# Mutating a nanobody against ribosomal protein bS16

The target is small ribosomal subunit protein bS16 from Acidimicrobiales.

Target sequence: MSVKLRLVRMGKKKRPTYRVIAADARSPRDGRFIEVLGTYNPVTKVVVEADGTGPSSPADIKIDSEKALKWLRQGAQPTERVRKLLEISGTWDQFKGGSN

Starting nanobody sequence: EVQLVESGGGLVQPGGSLRLSCAASGFNIKNYFMSWVRQAPGKGLEWIGRILDPEMIHYNPSLQSLVTISRDNSKNTLYLQMNSLRAEDTATYYCARFSFSKGGKNYWGQGTTVTVSS

Co-folded model of the target and the binder:
């Protein structure tokens, strides 16, 4: 079985949210999936501390790294966009054996 | 080392347009979410939007009709186009590379100031 890690767009046209899923590579883009690995919510507001500390991230990326690593180690292929999210979240570095 | 330098700010009349630039060095902007944020005098930071690639650009819904984010990867430069500017758009505008990991490093430019004055 060939597994892809891909994004599924959710939410409204002007307020999209996304899920990162594992799915059979033969499944349609909007078809069945095996498991949800995380979420990406692109719309947030940023709060800045008064003393010049940088603001927190303006987006919410939540990756279940244990689930994602399980699929990656079994040879699942992320789309380019999922790979970028895995890199940004730090999961990709864990897959490659760490950030050192 | 990571550096972000904003430019293009200045005085603009109400109804006018302005394009801000953010020159990045020390990394390739094509590999990161890049964001624009602004801070009006006496206010908190307001997120404007972000770009990962031309098909993944997301905006603050309250600003979406007024702004367009783009980039030129060959120049390693991020842009913010603003149209139909009003006095309430007076702010310091920053580009940023935010970490999405808790405790991760965020990188900011020094900001460029836009003043919309009648």
């Amino acid at each position: 079985m060939s597994v892809k890690l891909r994004l599924v767009r959710m939410g409204k046209k002007k307020r999209p949210t996304y899920r990162v899923i594992a799915a059979d590579a033969r499944s349609p883009r909007d078809g069945r999936f095996i498991e949800v690995l995380g979420t990406y919510n692109p719309v947030t507001k940023v709060v800045v501390e008064a003393d010049g500390t940088g603001p927190s991230s303006p987006a919410d990326i939540k990756i279940d790294s244990e689930k994602a690593l399980k699929w990656l180690r079994q040879g699942a292929q992320p789309t380019e966009r999922v790979r970028k999210l895995l890199e940004i979240s730090g999961t990709w570095d864990q897959f490659k054996g760490g950030s050192n | 080392e990571v550096q972000l330098v904003e430019s293009g700010g200045g005085l603009v009349q109400p109804g006018g347009s302005l394009r801000l630039s953010c020159a990045a060095s020390g990394f390739n902007i094509k590999n990161y979410f890049m964001s624009w944020v602004r801070q009006a005098p006496g206010k908190g930071l307001e997120w404007i939007g972000r770009i990962l690639d031309p098909e993944m650009i997301h905006y603050n819904p309250s600003l979406q009709s007024l702004v367009t984010i783009s980039r030129d990867n060959s120049k390693n430069t991020l842009y913010l186009q603003m149209n139909s500017l009003r006095a309430e758009d007076t702010a310091t505008y920053y580009c940023a590379r935010f970490s999405f990991s808790k405790g991760g490093k965020n990188y900011w430019g020094q900001g460029t100031t836009v003043t919309v004055s009648s």

All structures and binding outcomes here are computed predictions, not measurements.

## Met56→Leu and Asn106→Asp

Q: The binder's Met56, in CDR2, rests against target Tyr40 and Arg81, while its Asn106, in CDR3, grazes target Gly54, Pro55 and Ser56. Do Met56→Leu and Asn106→Asp give the target a stronger predicted partner than the starting design?

A: No, a weaker one. The model cannot place this design reliably, so contacts do not explain the loss.

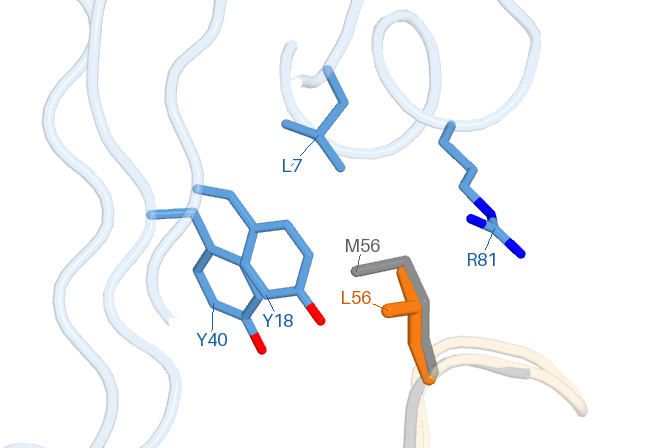
Met56→Leu beside target Leu7, Tyr18, Tyr40 and Arg81, with the old side chain gray, the new one orange and target residues blue. Throughout, dashed lines are the polar contacts of just the one model drawn; some don't hold up in repeat predictions, and the text doesn't count them.

## Phe33→Lys, Glu55→Asp, Met56→Ile and Ser99→Gly

Q: Binder Phe33, in CDR1, lies against target Tyr40, Ile61, Leu85 and Ile88. Binder Glu55 forms a salt bridge with target Arg81, which Met56 also touches, and Ser99 brushes target Ser57. How do Phe33→Lys, Glu55→Asp, Met56→Ile and Ser99→Gly affect the bound state?

A: It is predicted to be destabilised, with no dependable pose. Burying a charged lysine in a hydrophobic patch is one plausible cost.

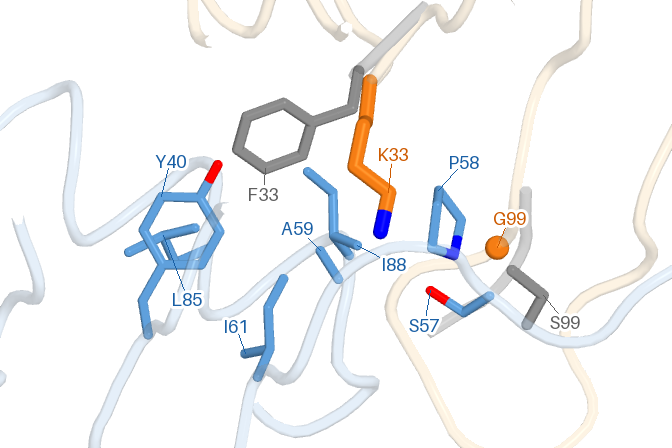
Phe33→Lys and Ser99→Gly, overlaid on the earlier pose, near target Tyr40, Ser57, Ile61, Leu85 and Ile88.

## Arg50→Val and Leu52→Gln

Q: In CDR2, Arg50 hydrogen-bonds to the backbone of target Pro42 and leans on target Pro58 and Ala59, while Leu52 meets target Lys84. Claim: Arg50→Val with Leu52→Gln improves predicted binding. Agree or disagree?

A: Disagree; it is predicted to bind worse, and its placement is uncertain. Valine's short side chain cannot supply arginine's hydrogen bond, and polar glutamine may pack less well than leucine.

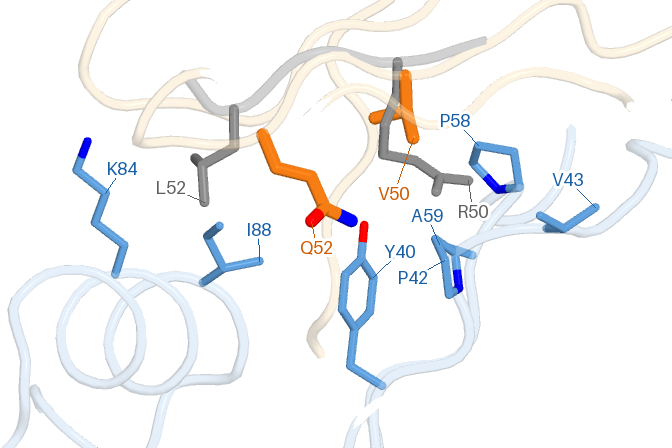
Arg50→Val and Leu52→Gln, overlaid on the earlier pose, near target Pro42, Pro58, Ala59 and Lys84.

## Phe33→Arg and Arg50→Leu

Q: Binder Phe33 covers the target's hydrophobic patch, and binder Arg50 reaches the backbone of target Pro42. Do Phe33→Arg and Arg50→Leu make a stronger predicted partner?

A: No, a weaker one, without a trustworthy pose. The pair puts charge on a nonpolar surface and removes a hydrogen-bond donor, and either could hurt.

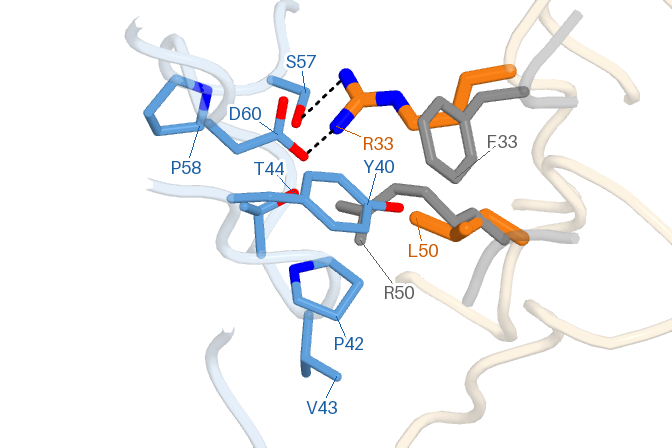
Phe33→Arg and Arg50→Leu near target Tyr40, Pro42, Pro58 and Asp60.

## Arg50→Leu, Leu52→Val, Glu55→Trp and Phe100→Leu

Q: Binder Arg50, Leu52 and Glu55 engage target Pro42, Lys84 and Arg81 respectively. Phe100, in CDR3, sits against target Ala59, Ile61 and Ile88. What do Arg50→Leu, Leu52→Val, Glu55→Trp and Phe100→Leu do to the bound state?

A: The modelled bound state is destabilised and its geometry unclear. Giving up a hydrogen bond and a salt bridge while shrinking two hydrophobic side chains probably costs too much.

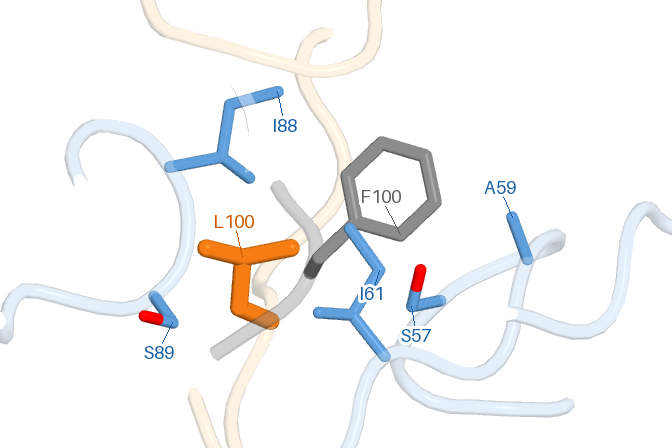
Phe100→Leu near target Ala59, Ile61 and Ile88.

## Phe100→Tyr and Asn106→Asp

Q: Binder Phe100 contacts target Ala59, Ile61 and Ile88, and binder Asn106 skims the target around Ser56. Claim: Phe100→Tyr with Asn106→Asp makes a better predicted binder. Agree or disagree?

A: Disagree; computed binding is worse, and no convincing pose emerges. Tyrosine's hydroxyl may suit these nonpolar neighbours poorly, though this design cannot separate the two mutations.

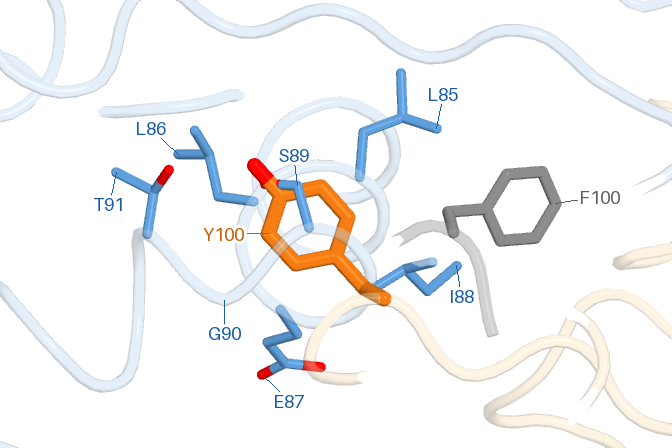
Phe100→Tyr, overlaid on the earlier pose, near target Leu85, Ile88 and Ser89.

## Arg50→Tyr, His58→Leu, Phe98→Asn and Phe100→Ser

Q: Binder Arg50 and His58 hydrogen-bond to target Pro42 and Tyr18 respectively. In CDR3, Phe98 lies along target Pro55, Ser57 and Pro58, and Phe100 reaches target Ile61 and Ile88. Are Arg50→Tyr, His58→Leu, Phe98→Asn and Phe100→Ser expected to give a stronger partner?

A: No, a weaker one, which the model cannot position with confidence. Small polar side chains probably leave gaps where the two CDR3 rings sit, and both hydrogen bonds are at risk.

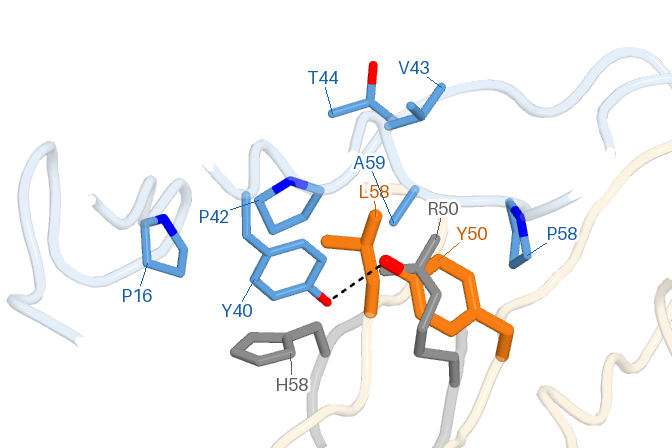
Arg50→Tyr and His58→Leu near target Pro16, Tyr40, Pro42 and Pro58.

## Ser35→Thr, Arg50→Lys, Asp53→Pro and Phe98→Leu

Q: Binder Ser35 has no lasting contact, Arg50 bonds to target Pro42, Asp53 forms a salt bridge with target Arg81, and Phe98 lies along target Pro55, Ser57 and Pro58. How do Ser35→Thr, Arg50→Lys, Asp53→Pro and Phe98→Leu affect the bound state?

A: It is destabilised in the prediction, leaving the pose unresolved. Proline cannot keep the salt bridge and may distort CDR2. The starting design remains the best design so far.

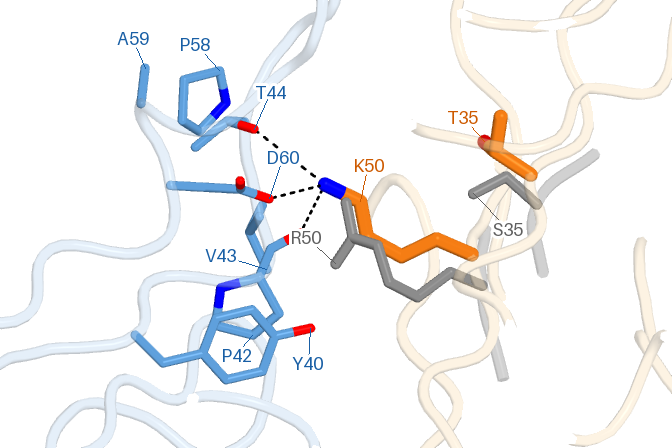
Arg50→Lys and Ser35→Thr near target Tyr40, Pro42, Pro58 and Ala59.

## Lys30→Asp and Met56→Leu

Q: Lys30, in CDR1, only brushes target Lys84, and binder Met56 touches target Tyr40 and Arg81. Claim: Lys30→Asp with Met56→Leu improves predicted binding. Agree or disagree?

A: Agree, it is predicted to bind better, and both mutations are carried forward. Asp30 makes a salt bridge and a backbone hydrogen bond with Lys84, on a target helix. Leu56 keeps methionine's contacts and adds the target's strand residues Leu7 and Tyr18. Replacing like charges with an attracting pair probably matters, since Leu56 also appears in an earlier, weaker design.

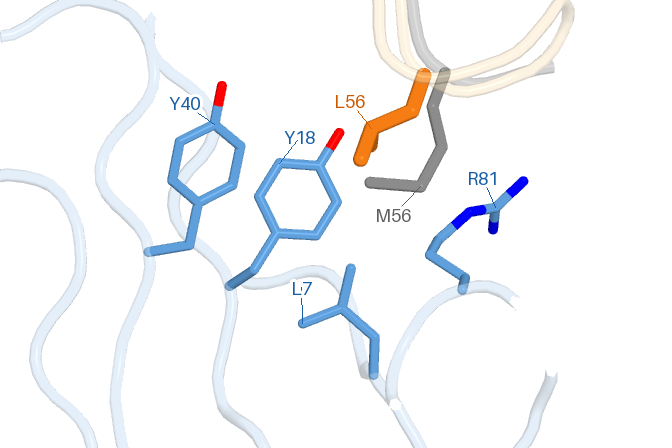
Met56→Leu near target Leu7, Tyr18, Tyr40 and Arg81.

## Ile57→Leu and Asn106→Asp

Q: Binder Ile57 makes no consistent contact, and binder Asn106 grazes target Thr53, Gly54 and Ser56. Do Ile57→Leu and Asn106→Asp give a stronger predicted partner than the best design so far?

A: No, a roughly equivalent one, so neither is kept. Contacts at both positions are unchanged, which may explain the tie. Elsewhere, binder Arg50 gains a hydrogen bond to target Ser57 and contact with target Ala59, and binder Glu55 settles against target Arg81, without evident benefit.

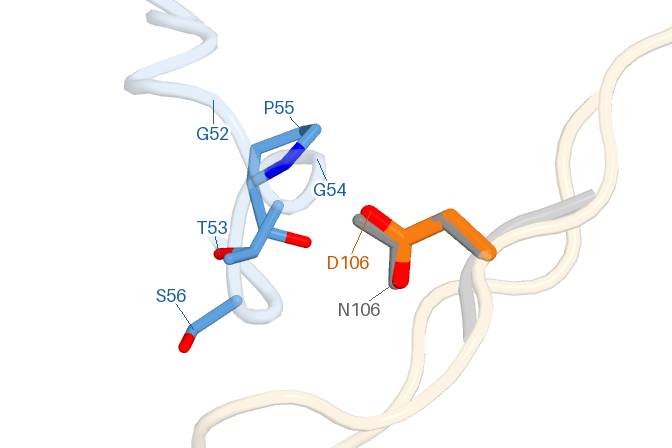
Asn106→Asp near target Thr53, Gly54 and Ser56.

## Asn28→Ser and Asp30→Lys

Q: In CDR1, Asn28 has no regular partner, while Asp30 pairs with target Lys84. How would you characterise the impact of Asn28→Ser and Asp30→Lys on the bound state?

A: It is predicted to be greatly destabilised, with no reliable placement. Restoring lysine removes the acid that pairs with target Lys84 and brings back a like charge, the likeliest cause.

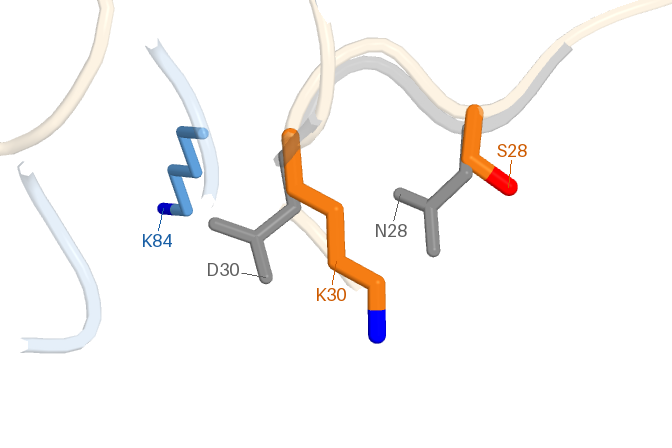
Asp30→Lys and Asn28→Ser with target Lys84.

## Asn28→Ser and Ser101→Ile

Q: In the best design so far, neither Asn28 nor CDR3's Ser101 touches the target consistently. Claim: Asn28→Ser with Ser101→Ile makes a better predicted binder. Agree or disagree?

A: Agree, modelled binding is better, and both are kept. Ser28 still has no partner, but Ile101 rests on Ser89 at the end of a target helix, so its added nonpolar bulk is the likelier contributor. Binder Arg50 also gains a hydrogen bond to target Ser57, which binder Phe100 now touches, while Phe98 loses target Pro55.

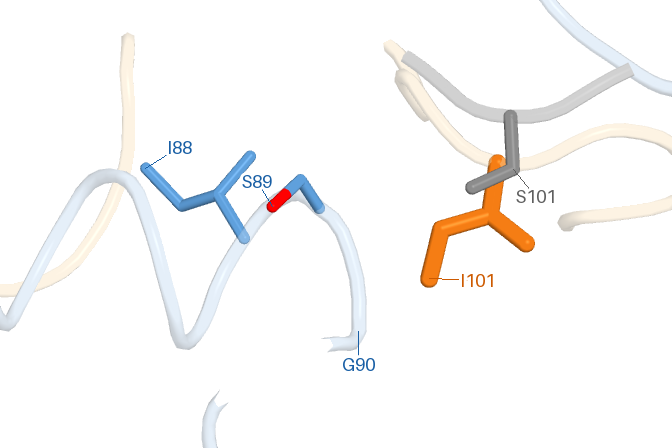
Ser101→Ile near target Ile88, Ser89 and Gly90.

## Arg50→Val, Leu52→Glu, His58→Asn and Lys105→Asp

Q: Binder Arg50 hydrogen-bonds to target Pro42 and Ser57, Leu52 lies on target Lys84 and Leu85, His58 bonds to target Tyr18, and Lys105 has no stable contact. Do Arg50→Val, Leu52→Glu, His58→Asn and Lys105→Asp give a stronger predicted partner?

A: No, a far weaker one, with an uncertain pose. Losing arginine's hydrogen bonds and histidine's ring while placing a charge beside target Leu85 probably undermines CDR2's fit.

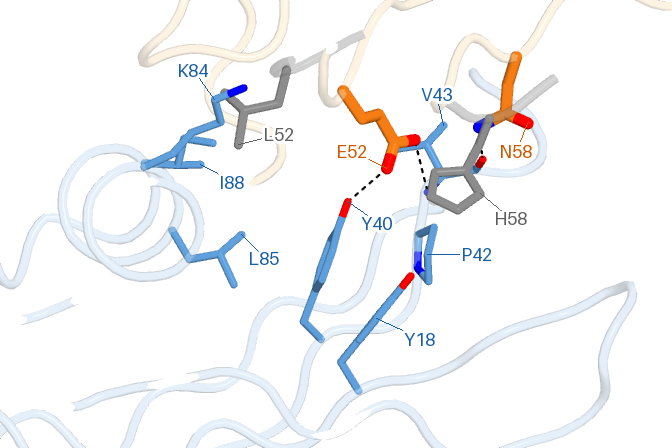
Leu52→Glu and His58→Asn near target Tyr18, Pro42, Lys84 and Leu85.

## Leu52→Ile and Gly103→Ala

Q: Binder Leu52 contacts target Lys84 and Leu85, and Gly103, in CDR3, just reaches target Gly54. What do Leu52→Ile and Gly103→Ala do to the bound state?

A: The computed bound state is strongly destabilised. No dependable structure shows why such modest changes cost so much. Isoleucine branches closer to the backbone and may fit the target helix badly, or alanine may alter CDR3's shape.

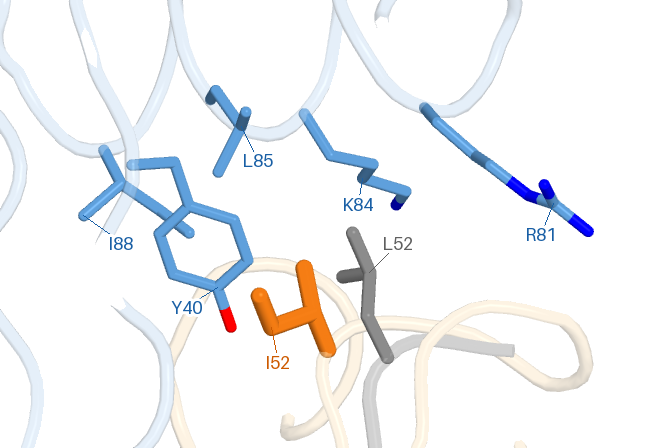
Leu52→Ile near target Arg81, Lys84, Leu85 and Ile88.

## Asn31→Asp, Met34→Ile, Ile57→Arg and Phe100→Tyr

Q: Binder Asn31 skims target Arg83, Lys84 and Ile88, while binder Met34 and Ile57 lack lasting contacts. Phe100 meets target Ser57, Ala59, Ile61 and Ile88. Claim: Asn31→Asp, Met34→Ile, Ile57→Arg and Phe100→Tyr improve predicted binding. Agree or disagree?

A: Disagree; predicted binding is worse. Contacts at the first three positions are unchanged. Tyr100 hydrogen-bonds to target Ser57 but leaves target Ala59, and binder Arg50 loses its own bond to that serine. The hydroxyl may merely trade one hydrogen bond for another at the expense of packing.

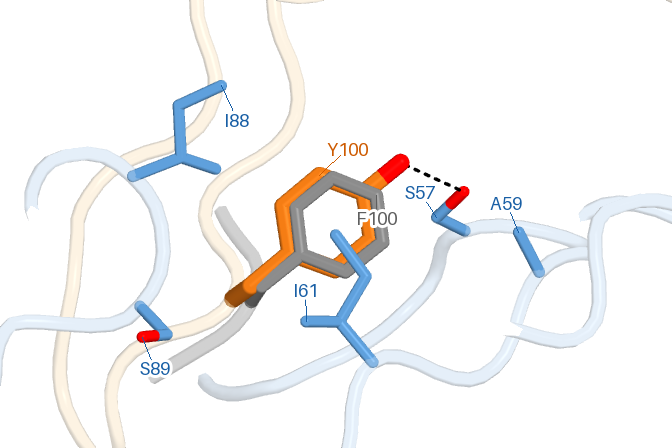
Phe100→Tyr near target Ser57, Ala59, Ile61 and Ile88.

## Met34→Ile, Pro54→Glu, Gly103→Asp and Asn106→Asp

Q: Binder Met34 and Pro54 have no regular target partners, Gly103 brushes target Gly54, and Asn106 now hydrogen-bonds to target Ser56. Do Met34→Ile, Pro54→Glu, Gly103→Asp and Asn106→Asp give a stronger predicted partner?

A: Yes, a stronger one, and all four are carried forward. Asp106 keeps the hydrogen bond, and the other three make no consistent contact. Some contacts disappear, including binder Arg50 with target Ser57 and binder Leu56 with target Tyr40, so contacts do not explain the gain. Added negative charge may complement a target rich in lysine and arginine.

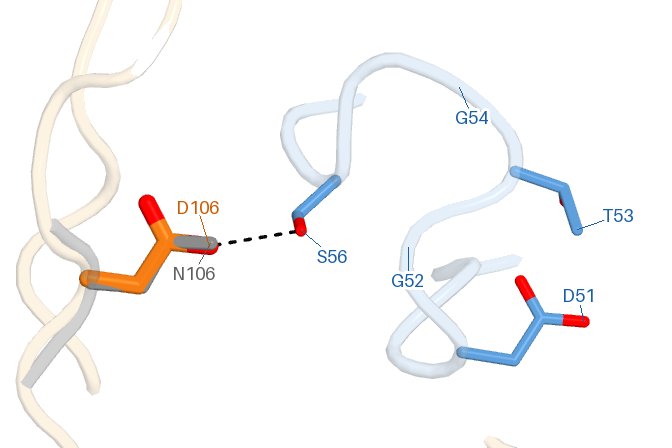
Asn106→Asp near target Thr53, Gly54 and Ser56.

## Asp30→Glu, Tyr32→Met, Leu56→Glu and Phe100→His

Q: Binder Asp30 pairs with target Lys84, and Tyr32 grazes target Ile88. Binder Leu56 touches target Leu7, Tyr18 and Arg81, while Phe100 meets target Ser57, Ala59, Ile61 and Ile88. How do Asp30→Glu, Tyr32→Met, Leu56→Glu and Phe100→His affect the bound state?

A: It is predicted to be severely destabilised, with no clear pose. Making two hydrophobic contacts polar is a likely cost, and the longer acid at position 30 may misalign the salt bridge.

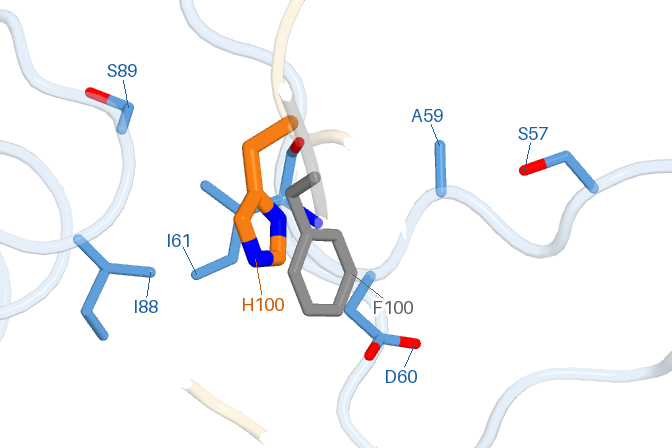
Phe100→His near target Ser57, Ala59, Ile61 and Ile88.

## Asp53→Tyr and His58→Val

Q: Binder Asp53 forms a salt bridge with target Arg81, while binder His58 hydrogen-bonds to target Tyr18 and leans on target Pro42. Claim: Asp53→Tyr with His58→Val makes a better predicted binder. Agree or disagree?

A: Disagree; it is expected to bind far worse and cannot be placed reliably. Tyrosine lacks the charge and valine the hydrogen-bonding ring, so two polar anchors are probably lost together.

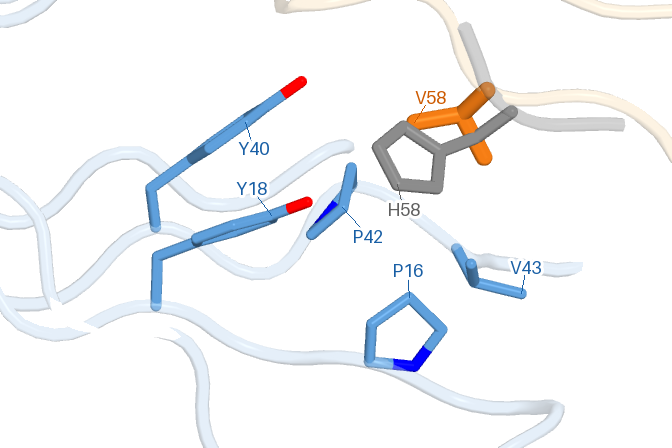
His58→Val near target Pro16, Tyr18, Tyr40 and Pro42.

## What this target wants from a binder

The best design overall carries Asn28→Ser, Lys30→Asp, Met34→Ile, Pro54→Glu, Met56→Leu, Ser101→Ile, Gly103→Asp and Asn106→Asp. It is predicted to bind far better than the start, and its modelled interface is moderately confident.

Final sequence: EVQLVESGGGLVQPGGSLRLSCAASGFSIDNYFISWVRQAPGKGLEWIGRILDEELIHYNPSLQSLVTISRDNSKNTLYLQMNSLRAEDTATYYCARFSFIKDGKDYWGQGTTVTVSS

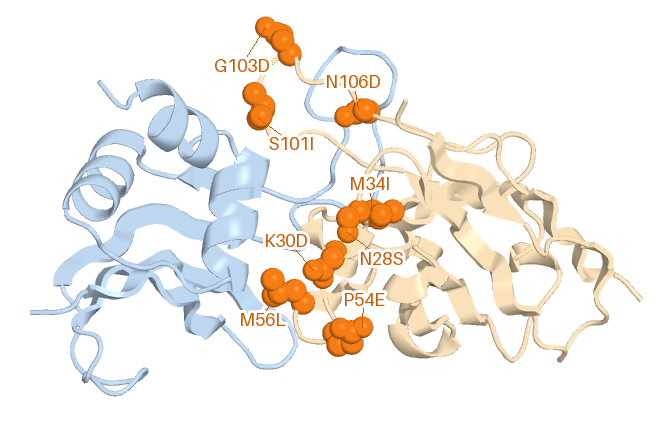
The whole final complex, with the target pale blue, the binder pale orange and side chains that differ from the start as orange spheres.

The predictions favor a hydrophobic centre: binder Phe33 and Phe100 against target Ile61 and Ile88, and binder Phe98 beside target Val48 and Ser57. Around it they favor leucine at binder positions 52 and 56 and isoleucine at 101. Framework Leu45 and Trp47 add packing and backbone hydrogen bonds to target Val48 and Val46 respectively.

They also favor acids facing the target's basic helix, with binder Asp30 at target Lys84 and binder Asp53 and Glu55 at target Arg81. Binder Arg50 supplies hydrogen bonds to target Tyr40 and Pro42, as His58 does to target Tyr18.

Because every design changes several residues, lessons about single positions remain inferences. The predictions argue against lysine at binder position 30, charged or more polar side chains at 33, 52, 56, 98 and 100, and replacing Arg50, Asp53 or His58.